Biochemist: The surface this antibody Fv covers on ThiS, a bacterial sulfur carrier protein, is mixed: greasy strand residues, a pair of basic residues in a loop, and the start of a short helix with another basic residue. Structures and verdicts here are all computed; no binding has been measured.
Target, ThiS: MSSPERITVDVNGRPVEVPPGAPVPDVLHAAGIPADRKGIAVALDGAVVPRSQWAETQVDPGAVLEVVTATQGG
Starting Fv, heavy chain (H:) then light chain (L:): VH: EVQLVESGGGLVQPGRSLRLSCAASGFILSGSVMHWVRQAPGKGLEWVSGIVVRFGLTDYADSVKGRFTISRDNAKNSLYLQMNSLRAEDTALYYCAKLTEGPDPDDVFLEYWGQGTLVTVSS VL: DIQMTQSPSSLSASVGDRVTITCRASQSFDDDVNWFQHKPGKAPKLLIYGTSNLQSGVPSRFSGSGSGTDFTLTISSLQPEDFATYYCQQEEDLLHYTFGQGTKLEIK

Here is the predicted structure of the unmutated complex.
Amino acid sequence: MSSPERITVDVNGRPVEVPPGAPVPDVLHAAGIPADRKGIAVALDGAVVPRSQWAETQVDPGAVLEVVTATQGG
Amino acid sequence: EVQLVESGGGLVQPGRSLRLSCAASGFILSGSVMHWVRQAPGKGLEWVSGIVVRFGLTDYADSVKGRFTISRDNAKNSLYLQMNSLRAEDTALYYCAKLTEGPDPDDVFLEYWGQGTLVTVSS
Amino acid sequence: DIQMTQSPSSLSASVGDRVTITCRASQSFDDDVNWFQHKPGKAPKLLIYGTSNLQSGVPSRFSGSGSGTDFTLTISSLQPEDFATYYCQQEEDLLHYTFGQGTKLEIK
């Protein structure tokens, strides 16, 4: 029995391997980012993905995910 | 202290353009998350646009997407809203607002607001 | 997008009354709501963040609660300065906010 193929996505400039069709929360988890964090924003290939849509948003091979947190002032 | 001062509002005809400015002081804009929020006469608050300034990552309300552009000039510590193809329903008082983290970094909220600048779109 | 529906849209009350305003999200989310007070000619003022945390300088007669889809703002004993419009607000992420339509609180 062969293992499922994995795809590579870029999260904040680092490669991360996930199963094909992984939703945003699974990609965050694979990157060590808690998906239940409230003060973060996610962009997929330059477009913001609202939190209400994370679970339904799947990544393709070579996707670029940018994960940002609120910046503490100064 | 954090201060936000909006300017650039005025009376414009439908289909024309207007650029709003928000001059920030008391903090470094490039490290912030900033928003525009508007209130039409007799209506409630409506979020318009936001930007993670450091990365230039932006989003817009559906009602303005494709017509409005949020931007910044970090050297001037200023935020902008370019409003193209203006419509009567864009008539509103436009506020600039700064996001702040609470004592728990997971708590984020629009703590600081400017006084607003009035945009009237009328023939 | 999440829709935030406030109830009631307006109400009349007397000084000293206890008032409860509700905010219902169109879908359950693992996040909080913020509450704002807005008076004509002034910028909106944050009252409650993270559903139940009182912002510095806000009187203790204001309180917030809720989870899932249902959130409330309570004013335990109305004062003359509390007549205003109140908004709930939900953060979907850092860049996307949704306000409720507002609840106008008027003197009876």
């Amino acid at each position: 029995m062969s293992s499922p193929e994995r795809i590579t996505v870029d999260v904040n400039g680092r490669p991360v391997e996930v199963p094909p069709g992984a939703p945003v929360p699974d990609v965050l988890h694979a990157a060590g980012i808690p998906a239940d964090r409230k003060g973060i924003a996610v962009a997929l290939d330059g477009a913001v993905v609202p939190r209400s849509q994370w679970a339904e948003t799947q990544v393709d091979p070579g996707a670029v995910l940018e994960v940002v947190t609120a910046t503490q002032g100064g | 202290e954090v201060q936000l001062v909006e300017s650039g509002g005025g009376l414009v005809q439908p289909g024309r353009s207007l650029r709003l400015s928000c001059a920030a002081s008391g903090f470094i804009l490039s490290g912030s998350v900033m928003h525009w929020v508007r209130q039409a006469p007799g209506k409630g608050l409506e979020w318009v646009s936001g930007i993670v300034v450091r990365f230039g990552l932006t989003d817009y309300a559906d009602s303005v997407k494709g017509r409005f552009t949020i931007s910044r000039d970090n050297a001037k510590n200023s935020l902008y809203l370019q409003m193209n193809s203006l419509r009567a329903e864009d008539t509103a008082l436009y506020y600039c607002a700064k996001l702040t983290e609470g004592p728990d970094p997971d708590d984020v909220f629009l703590e600081y607001w400017g006084q607003g600048t009035l945009v009237t779109v009328s023939s | 997008d999440i829709q935030m529906t406030q109830s009631p849209s307006s109400l009349s009350a007397s000084v000293g009354d206890r008032v409860t305003i509700t905010c219902r999200a169109s879908q359950s989310f693992d996040d909080d709501v913020n509450w704002f007070q807005h008076k004509p000619g002034k910028a909106p003022k944050l009252l409650i963040y993270g559903t139940s945390n009182l912002q510095s300088g806000v009187p203790s007669r204001f309180s917030g609660s809720g989870s899932g889809t249902d959130f409330t703002l309570t004013i335990s004993s109305l004062q003359p300065e509390d007549f205003a419009t109140y908004y709930c607000q939900q953060e979907e992420d850092l860049l996307h906010y949704t306000f409720g339509q507002g609840t106008k609180l008027e003197i009876k």
Binder residues are numbered straight along each chain. What holds the starting complex together?

Structural biologist: In the model, H:Val52, H:Phe55 and H:Leu57 of CDR-H2 cover the target's Val68, with H:Leu57 also on Ala43 and Val48. H:Asp106 and L:Asp32 form salt bridges with the target's Arg37 and Lys38, respectively. L:Leu94 fills a nonpolar stretch around Ile40 and Ala41.

Biochemist: The first round pairs L:D31Y in CDR-L1 with L:D93L in CDR-L3. L:Asp31 rests on the target's Lys38, and L:Asp93 grazes residues from Ile40 to Arg51. Would this pair likely compromise the hold of the binder on the target?

Structural biologist: Unlikely; the predicted hold stays about the same, so the parent sequence is unchanged. L:Tyr31 just grazes Arg51, while L:Leu93 rests against it. Perhaps the added contact offsets the loss of two acids near basic residues.

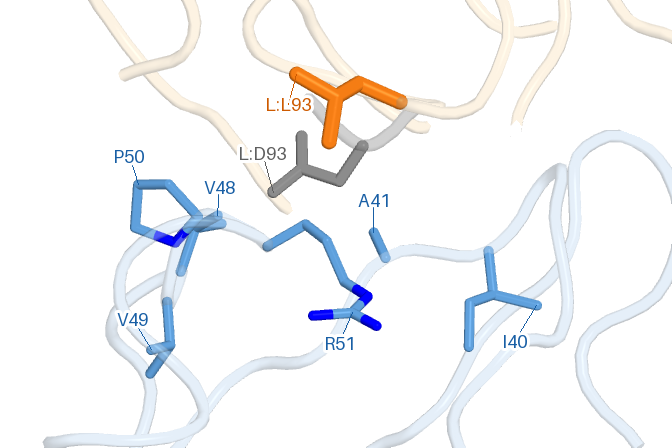
Close-up of L:D93L, with the old side chain gray, the new one orange and target residues, including Ile40, Val49 and Arg51, blue. In every panel, a dashed line is a polar contact in that particular model; the discussion ignores those that don't recur across predictions.

Biochemist: Next, H:M34L in CDR-H1 comes with H:E101D in CDR-H3. H:Met34 has no steady target contact; H:Glu101 lies on Ala70. Does the binder now bind more or less avidly?

Structural biologist: Apparently neither; predicted binding looks unchanged, and the pair is not carried forward. H:Leu34 still makes no steady contact, and H:Asp101 lightly meets Ala70 and Gln72. The modest effect may reflect an unchanged charge at 101.

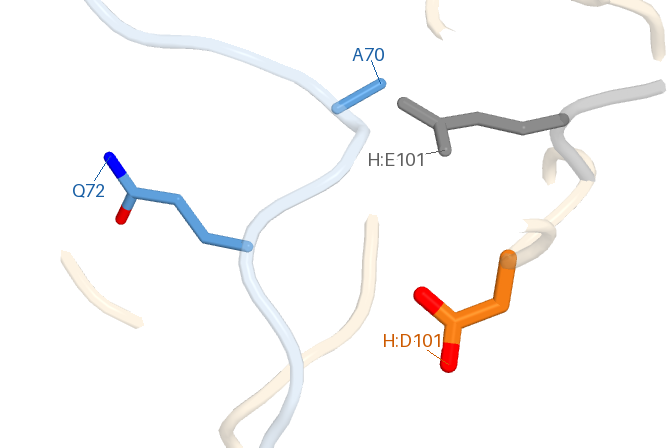
Close-up of H:E101D beside the target's Ala70 and Gln72.

Biochemist: The same position gets H:E101Q, alone. Could losing the charge above Ala70 weaken the interaction?

Structural biologist: Unlikely; it is predicted to strengthen it, and H:Gln101 joins the parent sequence. The glutamine touches Ala70 and Thr71 only lightly. A neutral side chain may suit this uncharged patch better, though the contacts alone don't explain the gain.

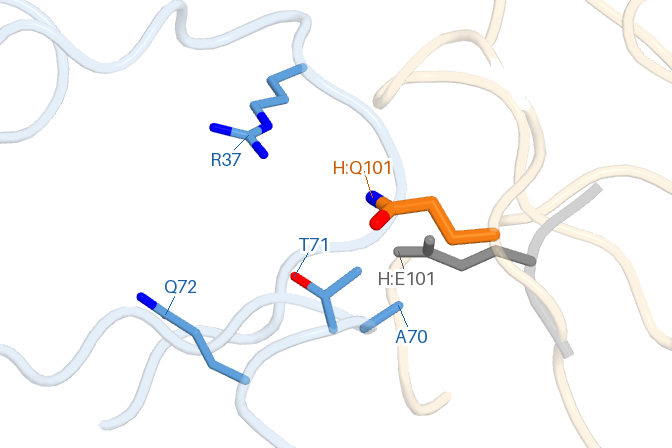
Close-up of H:E101Q with the target's Ala70, Thr71 and Gln72.

Biochemist: Now two acids near Lys38 become amides: H:D106Q in CDR-H3 and L:D30N in CDR-L1. In the current parent, H:Asp106 leans on Lys38 and L:Asp30 forms a salt bridge with it. Where does the double variant land relative to the running best?

Structural biologist: Above it, by prediction, so both replacements are kept. The side chain of H:Gln106 hydrogen-bonds to the backbone of Lys38 and also covers Arg37, while L:Asn30 still rests on Lys38. Glutamine's extra length may help, but the two effects can't be separated.

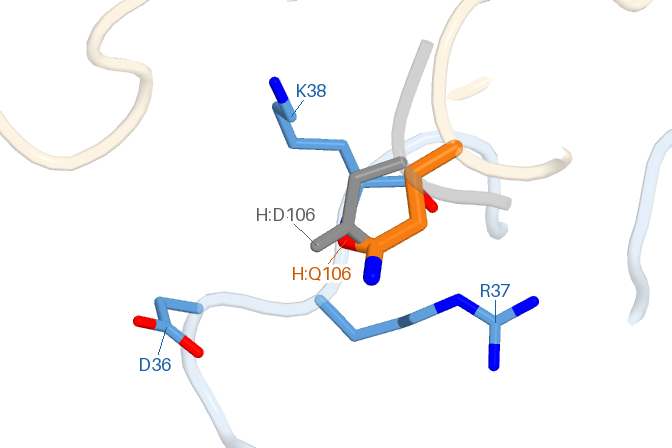
Close-up of H:D106Q with the target's Asp36, Arg37 and Lys38.

Biochemist: H:L57K in CDR-H2 arrives with H:L99V in CDR-H3. H:Leu57 sits on Ala43 and Val48; H:Leu99 skims Ala70. Would putting a lysine on that greasy strand surface likely compromise the hold?

Structural biologist: Unlikely; the hold is predicted to tighten, and both replacements carry forward. H:Lys57 stays against Ala43 and forms a salt bridge with Glu66, while H:Val99 has no steady contact. Opposite charges meeting at Glu66 are a plausible reason, although H:L99V isn't tested separately.

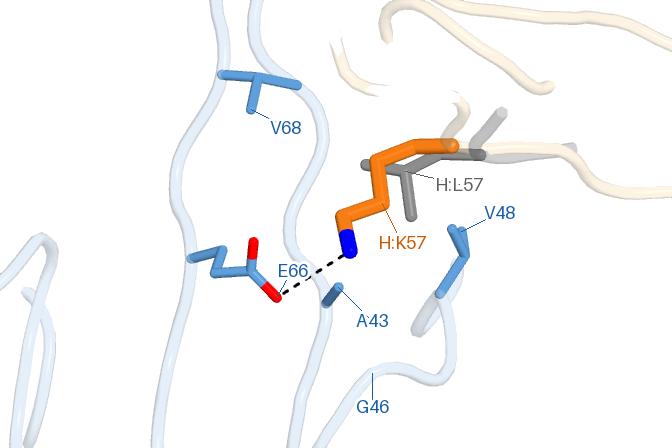
Close-up of H:L57K with the target's Ala43, Val48 and Glu66.

Biochemist: Two other acids change next: H:D107Y in CDR-H3 and L:D93Q in CDR-L3. H:Asp107 has a salt bridge with Lys38, and the side chain of L:Asp93 hydrogen-bonds to the backbone of Arg51. Is binding more or less avid?

Structural biologist: Much less avid, by prediction; the parent sequence stands. The model finds no dependable placement for the variant, so there are no new contacts to read. Losing negative charge beside two basic residues may contribute, but the pair hides which change matters.

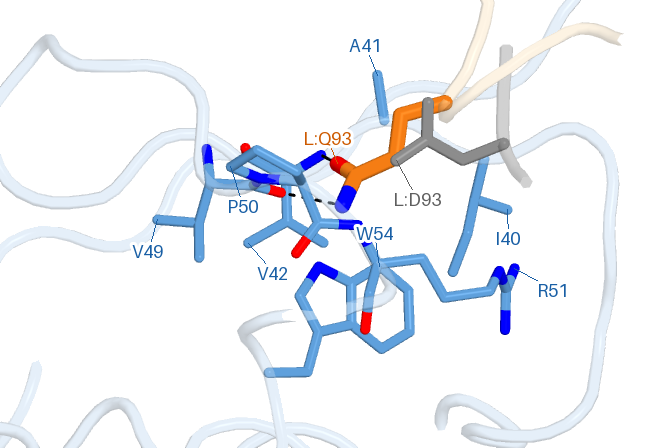
Close-up of L:D93Q with target residues including Ile40, Pro50 and Arg51.

Biochemist: L:F29I is a single replacement in CDR-L1, where L:Phe29 covers Arg51 and Ser52. Could it weaken the interaction?

Structural biologist: Yes, the prediction is a large loss, and L:Phe29 stays. The docked arrangement becomes unreliable. Isoleucine is smaller and has no aromatic ring, so it probably covers that helix start less well.

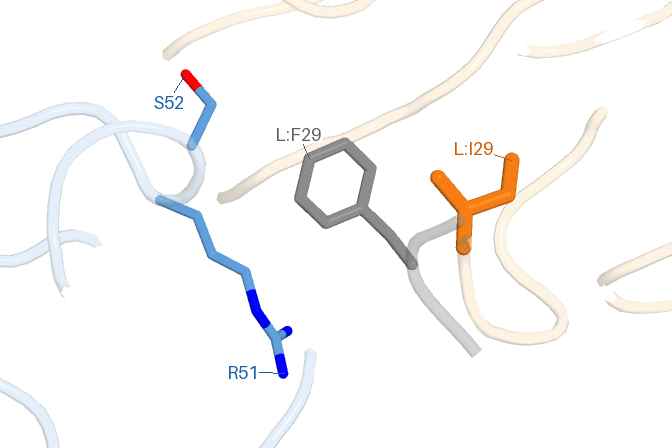
Close-up of L:F29I with the target's Arg51 and Ser52.

Biochemist: In CDR-H2, H:F55M changes the phenylalanine lying on Val68. Where does this variant land?

Structural biologist: Below the running best, by prediction, so it is set aside. H:Met55 still lies on Val68. The losses are elsewhere: H:Asp59 leaves Val48, and H:Asp107 loses its salt bridge with Lys38. Those shifts may matter, but the contact at 55 doesn't explain the result.

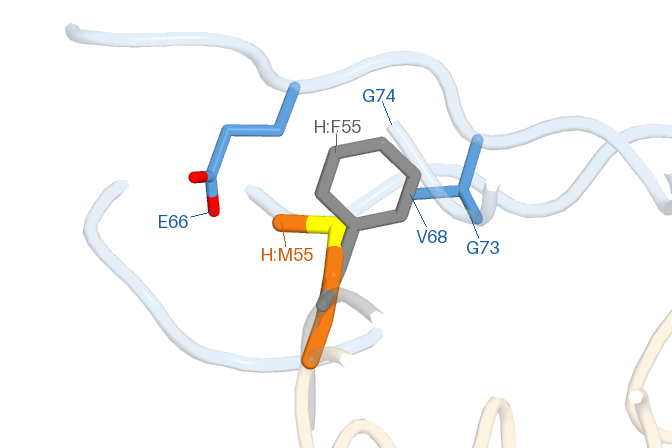
Close-up of H:F55M with target residues including Glu66 and Val68.

Biochemist: H:V33I in CDR-H1 now joins L:E91L in CDR-L3. H:Val33 sits on Ala70; L:Glu91 only skims Gly39. Would these likely compromise the hold?

Structural biologist: Yes, severely, according to the prediction, and neither is kept. No trustworthy pose remains. Isoleucine's extra bulk at Ala70 could be a problem, as could swapping an acid for a greasy side chain; this round can't tell them apart.

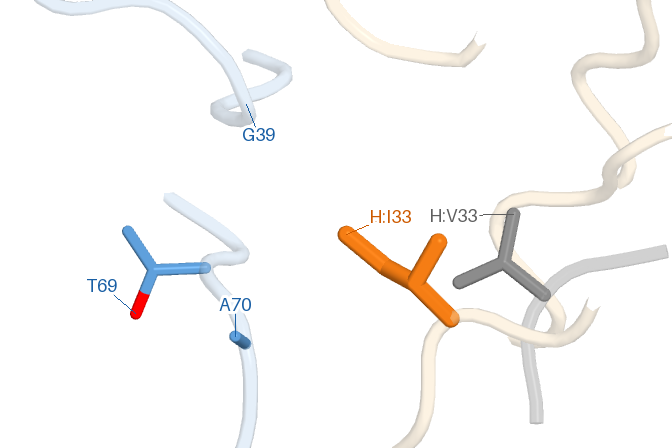
Close-up of H:V33I with the target's Gly39, Thr69 and Ala70.

Biochemist: The next pair puts basic side chains on nonpolar contacts: H:V33K, again over Ala70, and L:L95R in CDR-L3, where L:Leu95 nestles against Ala41 and Val48. More avid, or less?

Structural biologist: Far less, by prediction; the parent sequence keeps both originals. The binder has no settled position in the model. Placing charge against nonpolar residues is a likely cause, with the blame undivided.

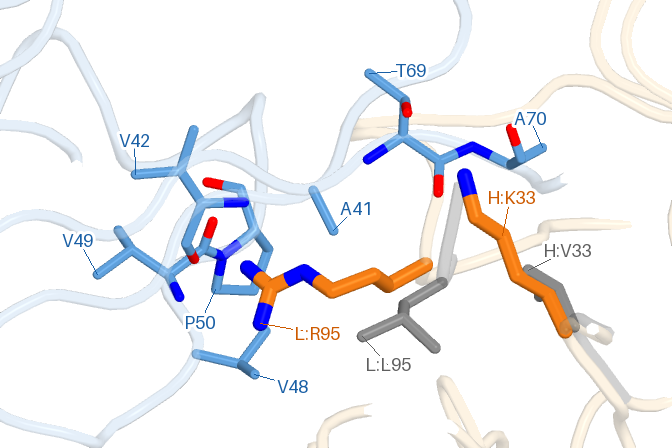
Close-up of L:L95R and H:V33K with target residues including Ala41, Val48 and Ala70.

Biochemist: Back to Val68, with H:F55A. Could cutting the phenylalanine down to a methyl group weaken the interaction?

Structural biologist: Unlikely; predicted binding stays similar, and the parent sequence doesn't change. H:Ala55 only skims Val68. Perhaps neighboring residues cover enough of this surface that the large ring isn't essential.

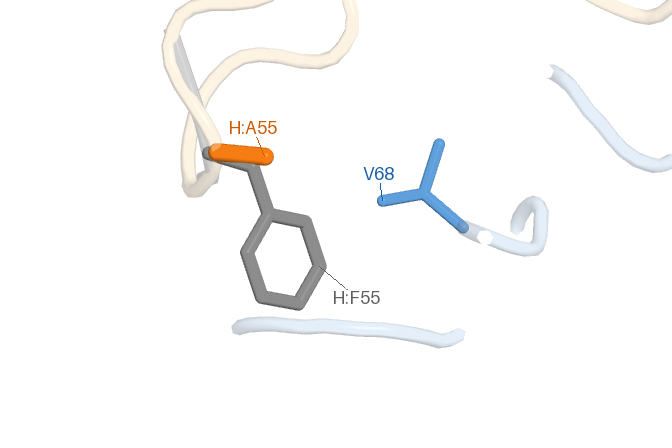
Close-up of H:F55A with the target's Val68.

Biochemist: L:E92T and L:L94N come together in CDR-L3. The side chain of L:Glu92 hydrogen-bonds to Ser52 and to the backbone of Arg51 and Ser52. L:Leu94 covers Gly39, Ile40, Ala41, Thr69 and Ala70. Where does this pair land?

Structural biologist: Far below the running best, by prediction, and it is rejected. The modelled complex loses its defined arrangement. Threonine is shorter and uncharged, and asparagine is a polar replacement on a largely nonpolar surface; either could hurt.

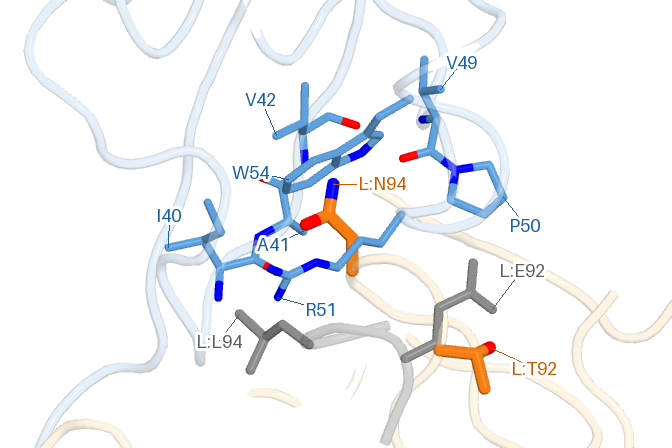
Close-up of L:L94N and L:E92T with target residues including Ile40, Ala41, Arg51 and Pro50.

Biochemist: L:L95F keeps a greasy side chain at Ala41 and Val48. Would it likely compromise the hold?

Structural biologist: Yes, by a large predicted margin, so L:Leu95 remains. Oddly, L:Phe95 still touches both residues, and L:Leu94 gains Val68. The bulkier ring may fit poorly, but the contacts don't show why the loss is so large.

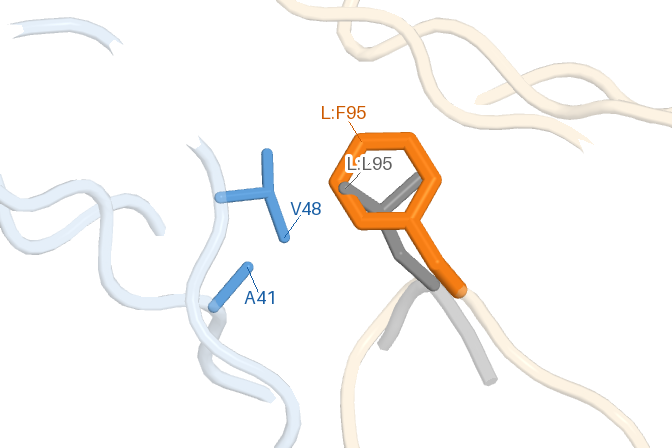
Close-up of L:L95F with the target's Ala41 and Val48.

Biochemist: L:E92Y tests that glutamate alone, with its hydrogen bonds at Arg51 and Ser52. More or less avid?

Structural biologist: Much less, by prediction, and the glutamate stays. The variant has no reliable docked pose. Tyrosine is bulkier and lacks the negative charge, so it probably can't replace glutamate beside Arg51.

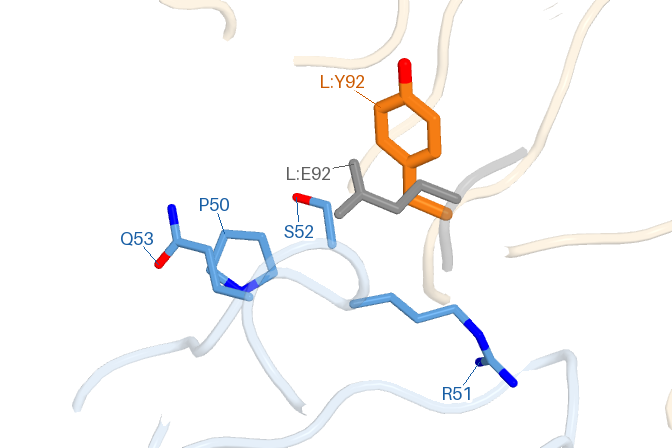
Close-up of L:E92Y with the target's Pro50, Arg51 and Ser52.

Biochemist: In CDR-H2, H:D59G removes the side chain that H:Asp59 rests on Val48. Could that weaken the interaction?

Structural biologist: Unlikely; it is predicted to strengthen it, and H:Gly59 enters the parent sequence. Glycine makes no steady contact, but H:Lys57 now reaches Val48 as well as Ala43 and Glu66. Removing an acid from a nonpolar neighbor may help.

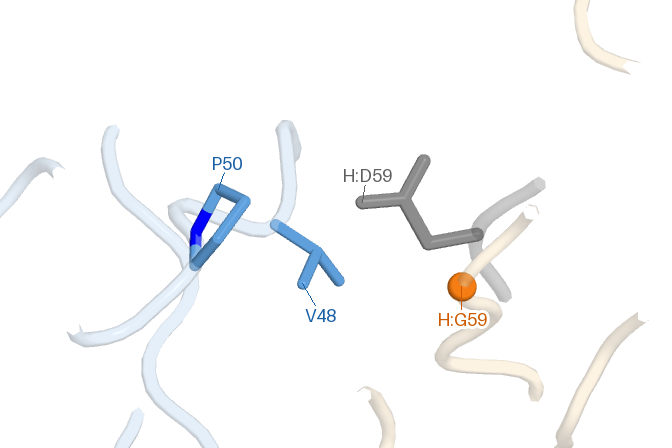
Close-up of H:D59G with the target's Val48 and Pro50.

Biochemist: Which sequence is the overall best, then?

Structural biologist: This one, with H:L57K, H:D59G, H:L99V, H:E101Q, H:D106Q and L:D30N. It is predicted to bind far better than the start.
Best Fv, heavy chain then light chain: VH: EVQLVESGGGLVQPGRSLRLSCAASGFILSGSVMHWVRQAPGKGLEWVSGIVVRFGKTGYADSVKGRFTISRDNAKNSLYLQMNSLRAEDTALYYCAKVTQGPDPQDVFLEYWGQGTLVTVSS VL: DIQMTQSPSSLSASVGDRVTITCRASQSFNDDVNWFQHKPGKAPKLLIYGTSNLQSGVPSRFSGSGSGTDFTLTISSLQPEDFATYYCQQEEDLLHYTFGQGTKLEIK

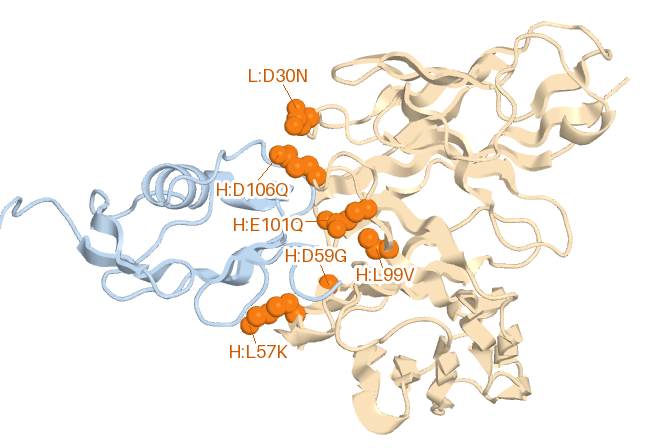
The whole final complex, target pale blue and binder pale orange, with the side chains that differ from the start shown as orange spheres.

Biochemist: So what does this target want from a binder?

Structural biologist: The predictions favor four things.

At the helix start, keep L:Glu92 for Arg51 and Ser52, and an aromatic L:Phe29 beside it.

On the nonpolar strands, keep L:Leu95; even phenylalanine is predicted to fail there. L:Leu94 and H:Val33 also look important, but they were changed only in pairs. H:55 is more forgiving: alanine holds level, though methionine does worse.

Near Glu66, a lysine at H:57 looks useful, with glycine at H:59 and glutamine at H:101.

Around Arg37 and Lys38, more acid isn't automatically better. Amides at H:106 and L:30 do well together, yet losing the acids at H:107 and L:93 together is costly.

Above all, avoid basic side chains against the nonpolar patch and bulky changes at tightly packed positions.